# Minibinder design against beta-phosphoglucomutase

The target is beta-phosphoglucomutase from Eubacteriales.

Target sequence: MIKGILFDLDGVLLSTEQFHFQAWKALADRLGIPFDQAQGDRCRGVSRMDSLDIVLEGSPRSYTPEEKLCLAEEKNNTYRSMLARLTPADLSEETVRVLTTLRQRGYRLGLASASKNAPLILEKTGLGKLLDGGADGNTVTHSKPHPEVFFKAAESLGLDPGDCMGVDDAVAGVQAIHAAGMPAAAMGPAAQAGLGDWNLETLSQLLEQCPPLEEANQL

Starting binder: MPPFDFFDPEDYDEFEPYMSPRARARWRRRRPKYIAWWRANILPRRERGDEAEIAALLRRSSGDW

Predicted starting complex, target first:
């Protein structure tokens, strides 16, 4: 019986894609390097350091590994400044309604995010008040598709991984959920690839798969 | 839990011993679908050396760092 639901953050509960693009664009503009939406699309879903290499493709100079670390940190600082302006109004009505409804049905809700910036997002949007626990990039040592973040998120809820499901929009995320031995609700590109146990167009469709738990339904 | 940084469906077989019987049954049902998708999408790009395209298809780093 599923008792816990573990959510990826970006692409599931909210989108930070435009903030990532704008932060890389700001770095490229400072360096005098052309950077357009097509290059931004290539950065989507790859590591920060690999994204930086895409940004630097137009550069007439080369950079040392140490300089690249500084440039990646500059992008991250710009991105974090954009996140610092988030408010509860930036959560969609759908996200708030779905999470509230699932808690009312008796499910425990956790975050399973690869991002080290997840705590800032949770704080600024108030999303953390809608969740019962989680794991993020600060508490794990392995990236998706390794299942660690989903195991850690289940542990944070006090639940057996076998009693949880995961929700993710990335193929690597769905792979991590399945490697953890969990059913997956896929969204976005993972759903388009048909790799989830359920392939959702919207977060609201998750409610069709998560009936009220018997304990939560006791009156 | 073993360290793990591979994308191949066979690499996930390392986690079967840690799965409950029900979870293992679910994985074995999904495995052929993953292999079909991997053969169609990952293997050709790997043979061409298109590592950035593979990372983007998998969206390994959707949360940044």
């Amino acid at each position: 019986m599923i008792k816990g639901i573990l959510f990826d953050l970006d692409g599931v509960l909210l989108s930070t894609e435009q903030f990532h693009f704008q932060a890389w664009k700001a770095l490229a503009d400072r360096l005098g390097i052309p950077f357009d939406q097509a290059q931004g699309d290539r950065c989507r879903g790859v590591s920060r350091m690999d994204s930086l290499d895409i940004v630097l493709e137009g550069s007439p100079r080369s950079y040392t590994p140490e300089e690249k670390l500084c440039l990646a940190e500059e992008k991250n600082n710009t991105y974090r400044s954009m996140l610092a302006r988030l408010t509860p109004a930036d959560l969609s009505e759908e996200t708030v309604r779905v999470l509230t409804t699932l808690r009312q049905r008796g499910y425990r809700l956790g975050l399973a995010s690869a991002s080290k910036n997840a705590p800032l997002i949770l704080e600024k949007t108030g999303l953390g008040k809608l969740l019962d626990g989680g794991a993020d990039g600060n508490t794990v040592t392995h990236s998706k598709p390794h299942p660690e973040v989903f195991f850690k998120a289940a542990e944070s809820l006090g639940l057996d991984p076998g009693d949880c499901m995961g929700v993710d929009d990335a193929v690597a995320g769905v792979q991590a959920i399945h490697a953890a031995g969990m059913p997956a609700a896929a969204m976005g590109p993972a759903a388009q690839a048909g790799l989830g146990d359920w392939n959702l167009e919207t977060l609201s469709q998750l409610l069709e798969q998560c009936p009220p738990l018997e304990e939560a339904n006791q009156l | 839990m073993p360290p793990f940084d591979f994308f191949d469906p066979e690499d996930y077989d390392e986690f079967e011993p840690y799965m409950s019987p029900r979870a293992r049954a679910r994985w074995r049902r999904r495995r052929p679908k993953y292999i079909a998708w991997w053969r169609a999408n990952i293997l050709p790009r790997r043979e061409r050396g298109d590592e950035a395209e593979i990372a983007a298809l998998l969206r390994r780093s959707s949360g940044d760092w």

All structures and effects described here come from structure prediction, and binding has not been measured.

## p.Arg22His

Predicted binding by the p.Arg22His variant resembles that of the starting design, which remains the template (the best design so far). Binder Arg22, in helix 2, only grazes target Met1, and histidine finds no steady partner.

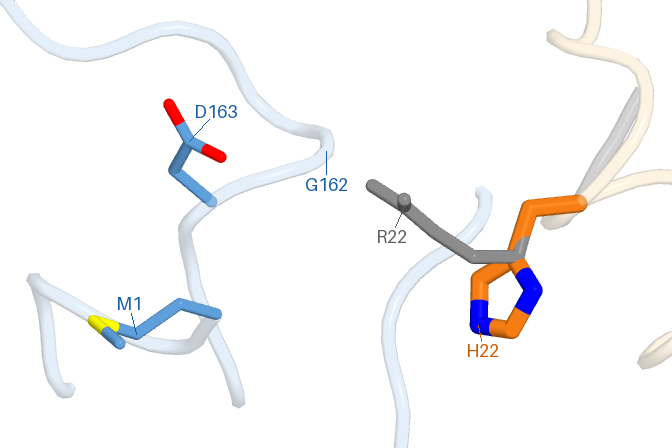
Binder p.Arg22His near target Met1, Gly162 and Asp163, with the old side chain gray, the new one orange and target residues blue. The close-ups each come from a single predicted structure, whose polar contacts are dashed; the text follows the consensus of the predictions, so the two can differ.

## p.Pro3Thr/p.Phe7Leu/p.Trp37Met

The model rates p.Pro3Thr/p.Phe7Leu/p.Trp37Met unfavorable for binding, so the step is dropped. In the binder's opening loop, Pro3 skims target His142 and His146, and Phe7 rests on target Pro145. Binder Trp37, in helix 2, covers target Val171, Ala193 and Leu195. The variant cannot be placed reliably. Losing the broad indole from a hydrophobic patch is a plausible cause, but the changes are made together.

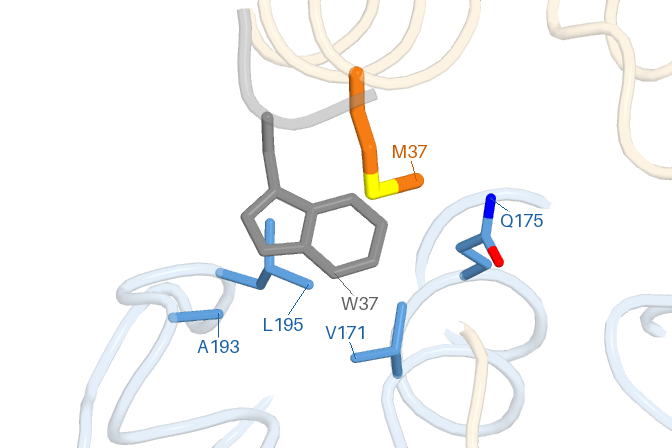
Binder p.Trp37Met with target Val171, Gln175, Ala193 and Leu195.

## p.Met1Lys/p.Tyr12Ile/p.Asp64Ala

The p.Met1Lys/p.Tyr12Ile/p.Asp64Ala step is expected to leave binding about as is, and the template stands. The binder's first residue loses its contact with target His146 and Phe151. In helix 1, Ile12 still touches target Gln175 and Ala179 but lacks tyrosine's hydrogen bond to Gln175. In the binder's tail, Ala64 gives up a salt bridge to target Arg48. These interactions appear dispensable.

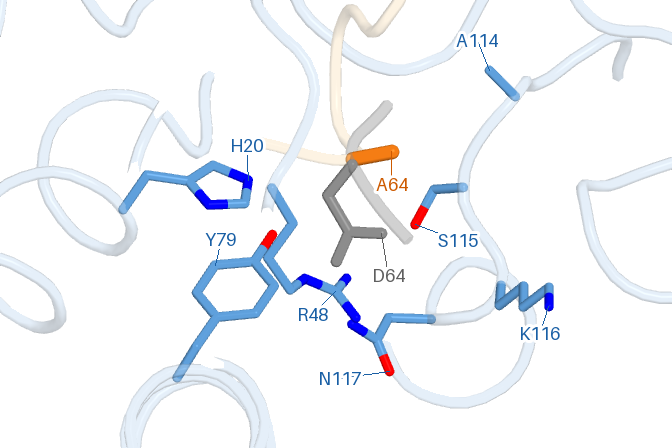
Binder p.Asp64Ala with target His20, Arg48, Ser115 and neighbors.

## p.Arg59Val

Predicted binding by the p.Arg59Val variant trails that of the template, and arginine stays. Binder Arg59, in helix 3, forms a salt bridge with target Asp169 and lies against Arg44, Gly45, Ala170 and Pro189. With valine the docking becomes uncertain. Arginine's reach and charge seem to outweigh any repulsion from target Arg44.

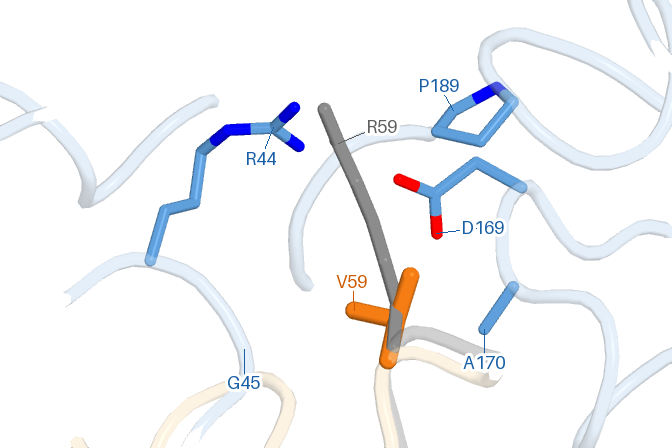
Binder p.Arg59Val with target Arg44, Asp169, Ala170 and Pro189.

## p.Arg26Tyr/p.Arg30His/p.Leu58Phe

The p.Arg26Tyr/p.Arg30His/p.Leu58Phe step is computed to be favorable for binding and becomes the template. In binder helix 2, Tyr26 trades arginine's hydrogen bond to the target Gly181 backbone for one to Asp197, and spreads across His178, Gly181, Met182 and Pro183. Binder His30 stays against target His178, with a hydrogen bond to Asp197 replacing the salt bridge. In helix 3, Phe58 keeps a backbone hydrogen bond to target Ala172 and extends its contact from Val171 to Pro145. Binder Tyr34 also gains hydrogen bonds to the target backbone. Rings may cover this surface better, though no single change can be credited.

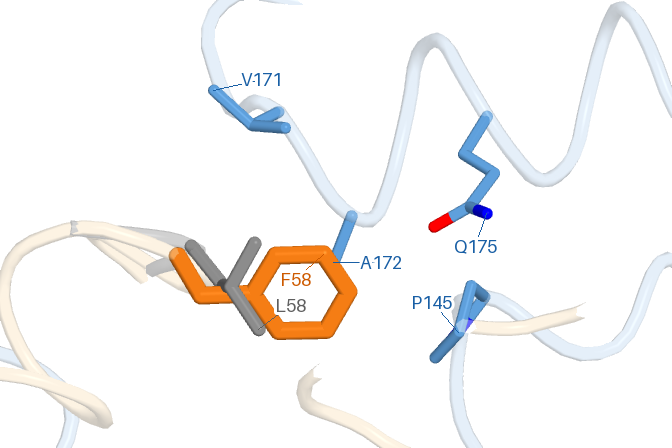
Binder p.Leu58Phe with target Pro145, Val171, Ala172 and Gln175.

## p.Ala56Phe

The p.Ala56Phe change is expected to make little difference to binding and is not kept. Binder Ala56, in helix 3, is at the fringe of target Arg44 and Gly45. Phenylalanine leans on Arg44, but binder Ser61 loses a backbone hydrogen bond to Gly45, perhaps offsetting the added contact.

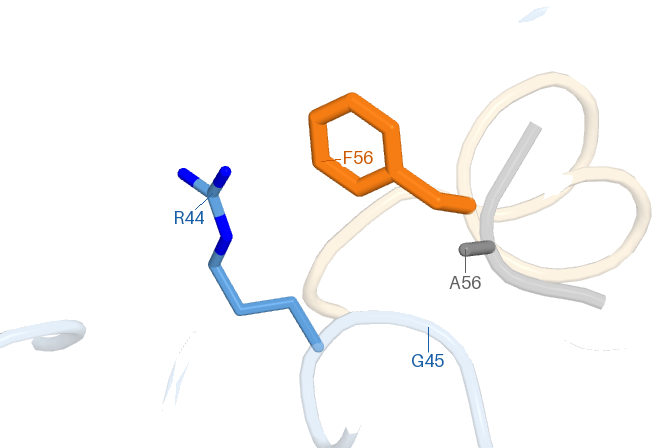
Binder p.Ala56Phe with target Arg44 and Gly45.

## p.Pro17Ala

Predicted binding by the p.Pro17Ala variant surpasses that of the template, which it replaces. Neither residue at this binder helix 1 position touches the target steadily, so direct contacts do not explain the gain. Alanine restores a backbone NH and may relax the helix. Elsewhere, the backbone of binder Phe6 gains a hydrogen bond to target Gln175.

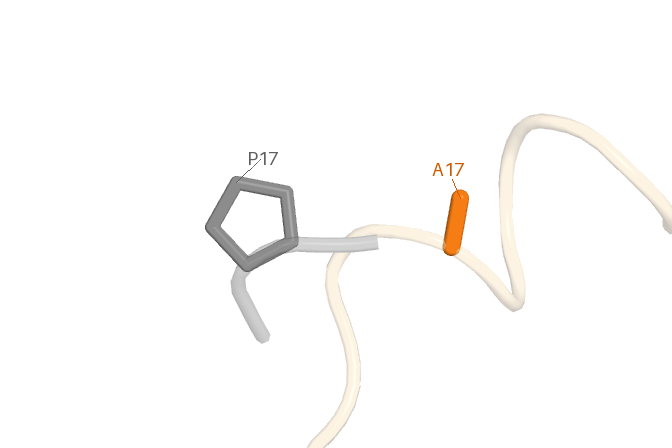
Binder p.Pro17Ala, with the old binder laid onto the new pose and no target residue close enough to draw.

## p.Tyr34Glu

The model finds p.Tyr34Glu strongly unfavorable for binding, and it is discarded. Binder Tyr34, in helix 2, nestles against target Gln175, His178 and Leu195, hydrogen bonding to His178 and the backbone of Val174 and Gln175. Glutamate yields no dependable pose. It removes both ring and hydroxyl, and probably puts charge in a partly buried site.

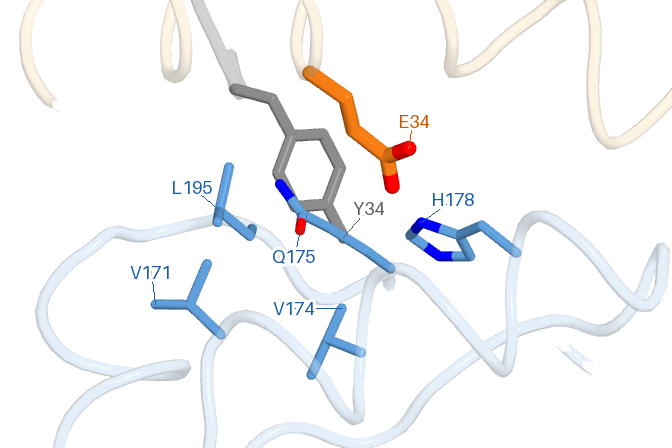
Binder p.Tyr34Glu with target Val174, Gln175, His178 and Leu195.

## p.Lys33Val

The p.Lys33Val change is expected to weaken binding, so lysine stays. Binder Lys33, in helix 2, only brushes the target's Gly194–Gly196 loop, and valine does much the same. The contacts offer little explanation, but the lost positive charge may matter.

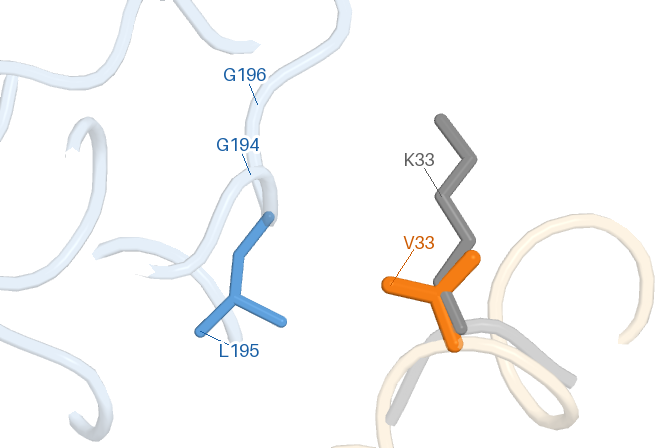
Binder p.Lys33Val with target Gly194, Leu195 and Gly196.

## p.Tyr26Arg/p.His30Tyr/p.Ala55Glu

Predicted binding by the p.Tyr26Arg/p.His30Tyr/p.Ala55Glu variant falls far behind that of the template, and none of the changes is kept. Binder Arg26 hydrogen bonds to the backbone of target Gly162 and Gly181 but loses His178 and Asp197. Binder Tyr30 retains both of those partners, though its bulk may disturb the fit. In helix 3, Glu55 loses alanine's contact with target Val46. Any of these could contribute.

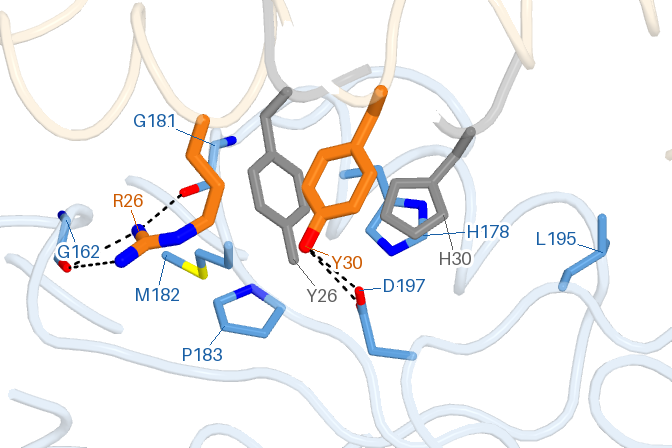
Binder p.Tyr26Arg/p.His30Tyr with target Gly162, His178, Gly181, Pro183 and Asp197.

## p.Lys33Glu

The p.Lys33Glu change is predicted to be highly unfavorable for binding and is dropped. Despite lysine's light contact with the target, glutamate leaves the binder without a settled position. Target Asp197 directly follows the loop that lysine brushes, so repulsion could explain why reversing the charge costs more than removing it.

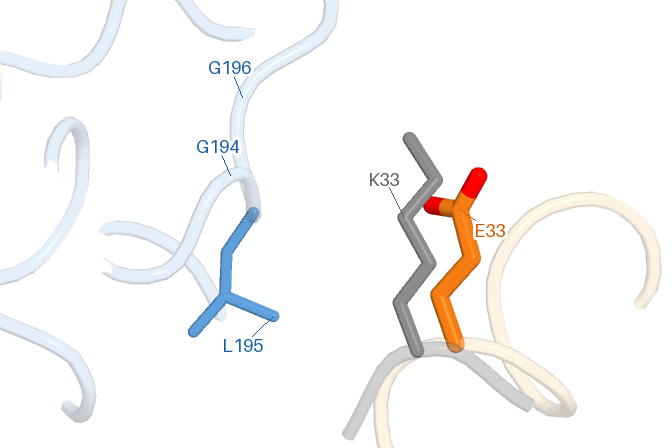
Binder p.Lys33Glu with target Gly194, Leu195 and Gly196.

## p.His30Arg

The p.His30Arg change is expected to weaken binding, and histidine remains. Arginine restores the salt bridge to target Asp197, but binder Trp27 loses contact with target His178. This isolated reversal suggests that the compact ring fits better here, even at the cost of a charge pair.

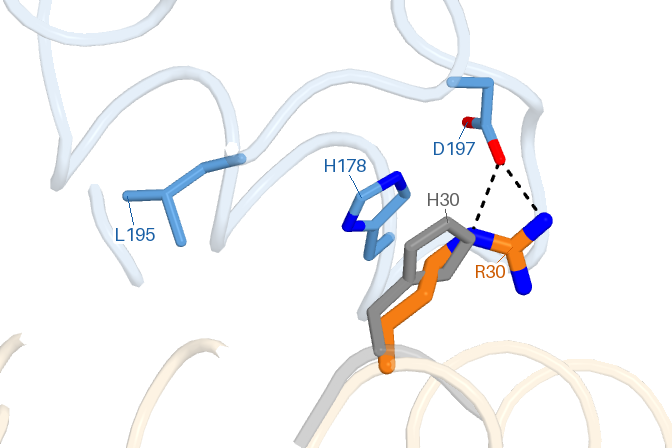
Binder p.His30Arg with target His178, Leu195 and Asp197.

## p.Arg60Gln

Predicted binding by the p.Arg60Gln variant is close to that of the template, which stands. In the loop after binder helix 3, both residues merely graze target Gly45, so the charge seems to add little in this pose.

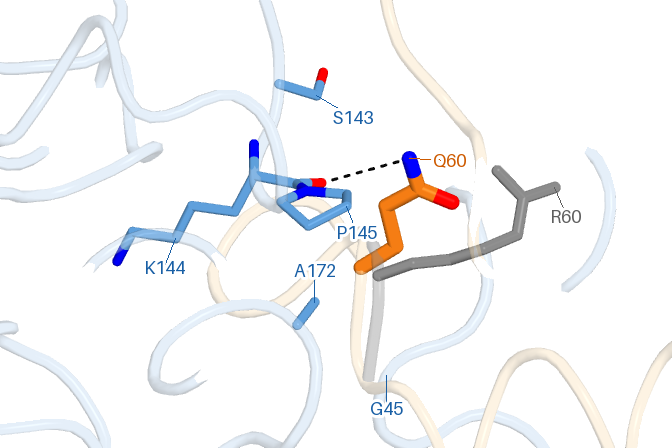
Binder p.Arg60Gln with target Gly45, Lys144, Pro145 and neighbors.

## p.Tyr34Phe

The model rates p.Tyr34Phe unfavorable for binding, so tyrosine stays. Phenylalanine lies against target Val171, Val174, Gln175 and Leu195, but tyrosine's hydrogen bonds are gone, and binder residues 27 and 34 both lose target His178. The setback is smaller than with glutamate, suggesting that ring and hydroxyl each contribute.

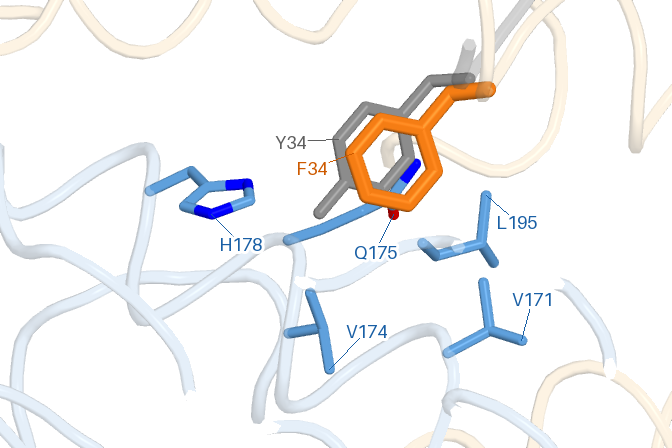
Binder p.Tyr34Phe with target Val171, Val174, Gln175, His178 and Leu195.

## p.Phe6Ser

The p.Phe6Ser change is expected to leave binding much the same and is not adopted. Serine, in the binder's opening loop, loses the backbone hydrogen bond to target Gln175, which apparently matters little.

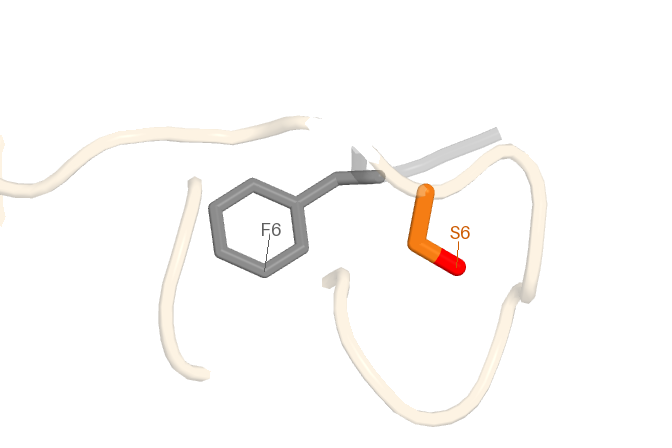
Binder p.Phe6Ser, with no target residue close enough to draw.

## p.Lys33Ile

Predicted binding by the p.Lys33Ile variant trails that of the template, and lysine is retained. Isoleucine makes firmer contact with target Leu195, to no overall benefit. Like valine and glutamate, it lacks the positive charge, and like valine, its branched side chain may suit the helix less well.

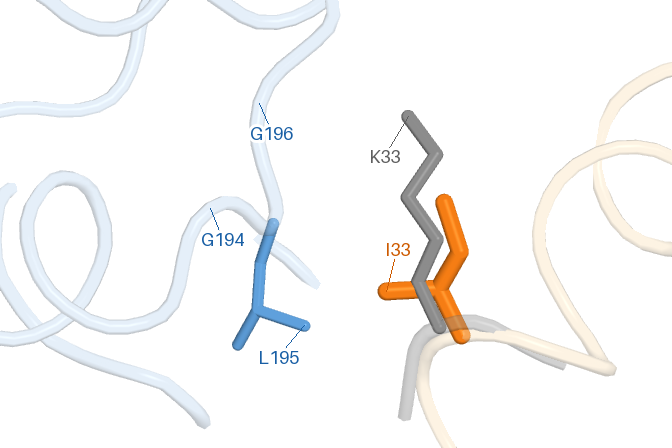
Binder p.Lys33Ile with target Gly194, Leu195 and Gly196.

## p.Phe7Leu

The p.Phe7Leu change is computed to be favorable for binding and is kept. Binder Phe7 only skims target Gln175 in the template, and leucine has no lasting partner, so these contacts do not explain the gain. The result hints that the other changes caused the earlier loss with p.Pro3Thr/p.Phe7Leu/p.Trp37Met, although that template differs.

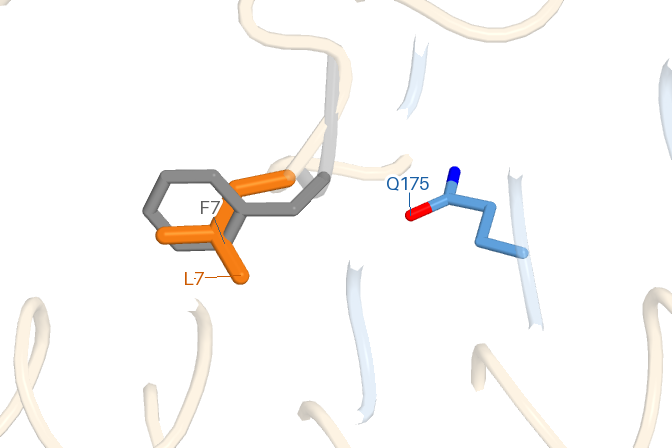
Binder p.Phe7Leu with target Gln175.

## Overall best design

The best design carries p.Phe7Leu/p.Pro17Ala/p.Arg26Tyr/p.Arg30His/p.Leu58Phe. Its predicted binding far surpasses that of the starting design, and its interface is modelled with confidence.

Final binder: MPPFDFLDPEDYDEFEAYMSPRARAYWRRHRPKYIAWWRANILPRRERGDEAEIAALFRRSSGDW

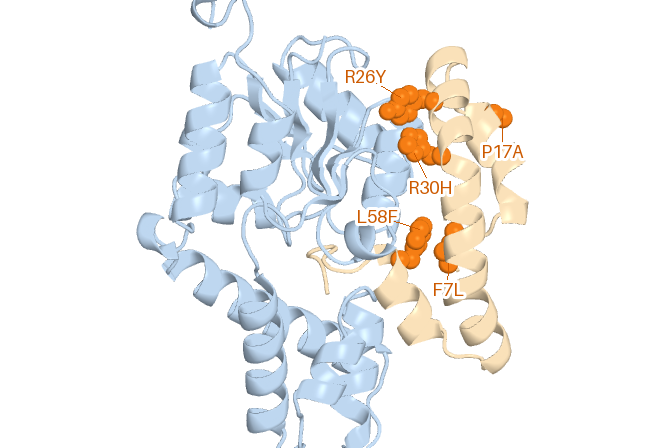
The final complex, with the target pale blue, the binder pale orange and side chains that differ from the start as orange spheres.

## What the target wants

The predictions favor a row of rings on binder helix 2, set against the target's Val171–Ala179 helix and nearby loops. Binder Tyr34 needs its hydroxyl as well as its ring. Tyr26, Trp27 and His30 gather around target His178, with Tyr26 and His30 hydrogen bonding to Asp197. Large hydrophobic side chains appear to suit binder position 37, over target Val171, Ala193 and Leu195, and position 58, over Pro145, Val171 and Ala172, though neither is tested alone.

Long, positive side chains are favored at binder positions 33 and 59, although in the final pose Arg59 meets target Gly45 and the Lys144 backbone instead of Asp169. That pose also pairs binder Arg60 with target Glu17 and lays binder Trp65 against His20 and Trp24, contacts whose value is untested. Binder Ala17 and Leu7 seem to help indirectly.

The predictions argue most strongly against glutamate at binder positions 33 and 34. They also disfavor valine or isoleucine at 33, phenylalanine at 34, arginine at 30 and valine at 59.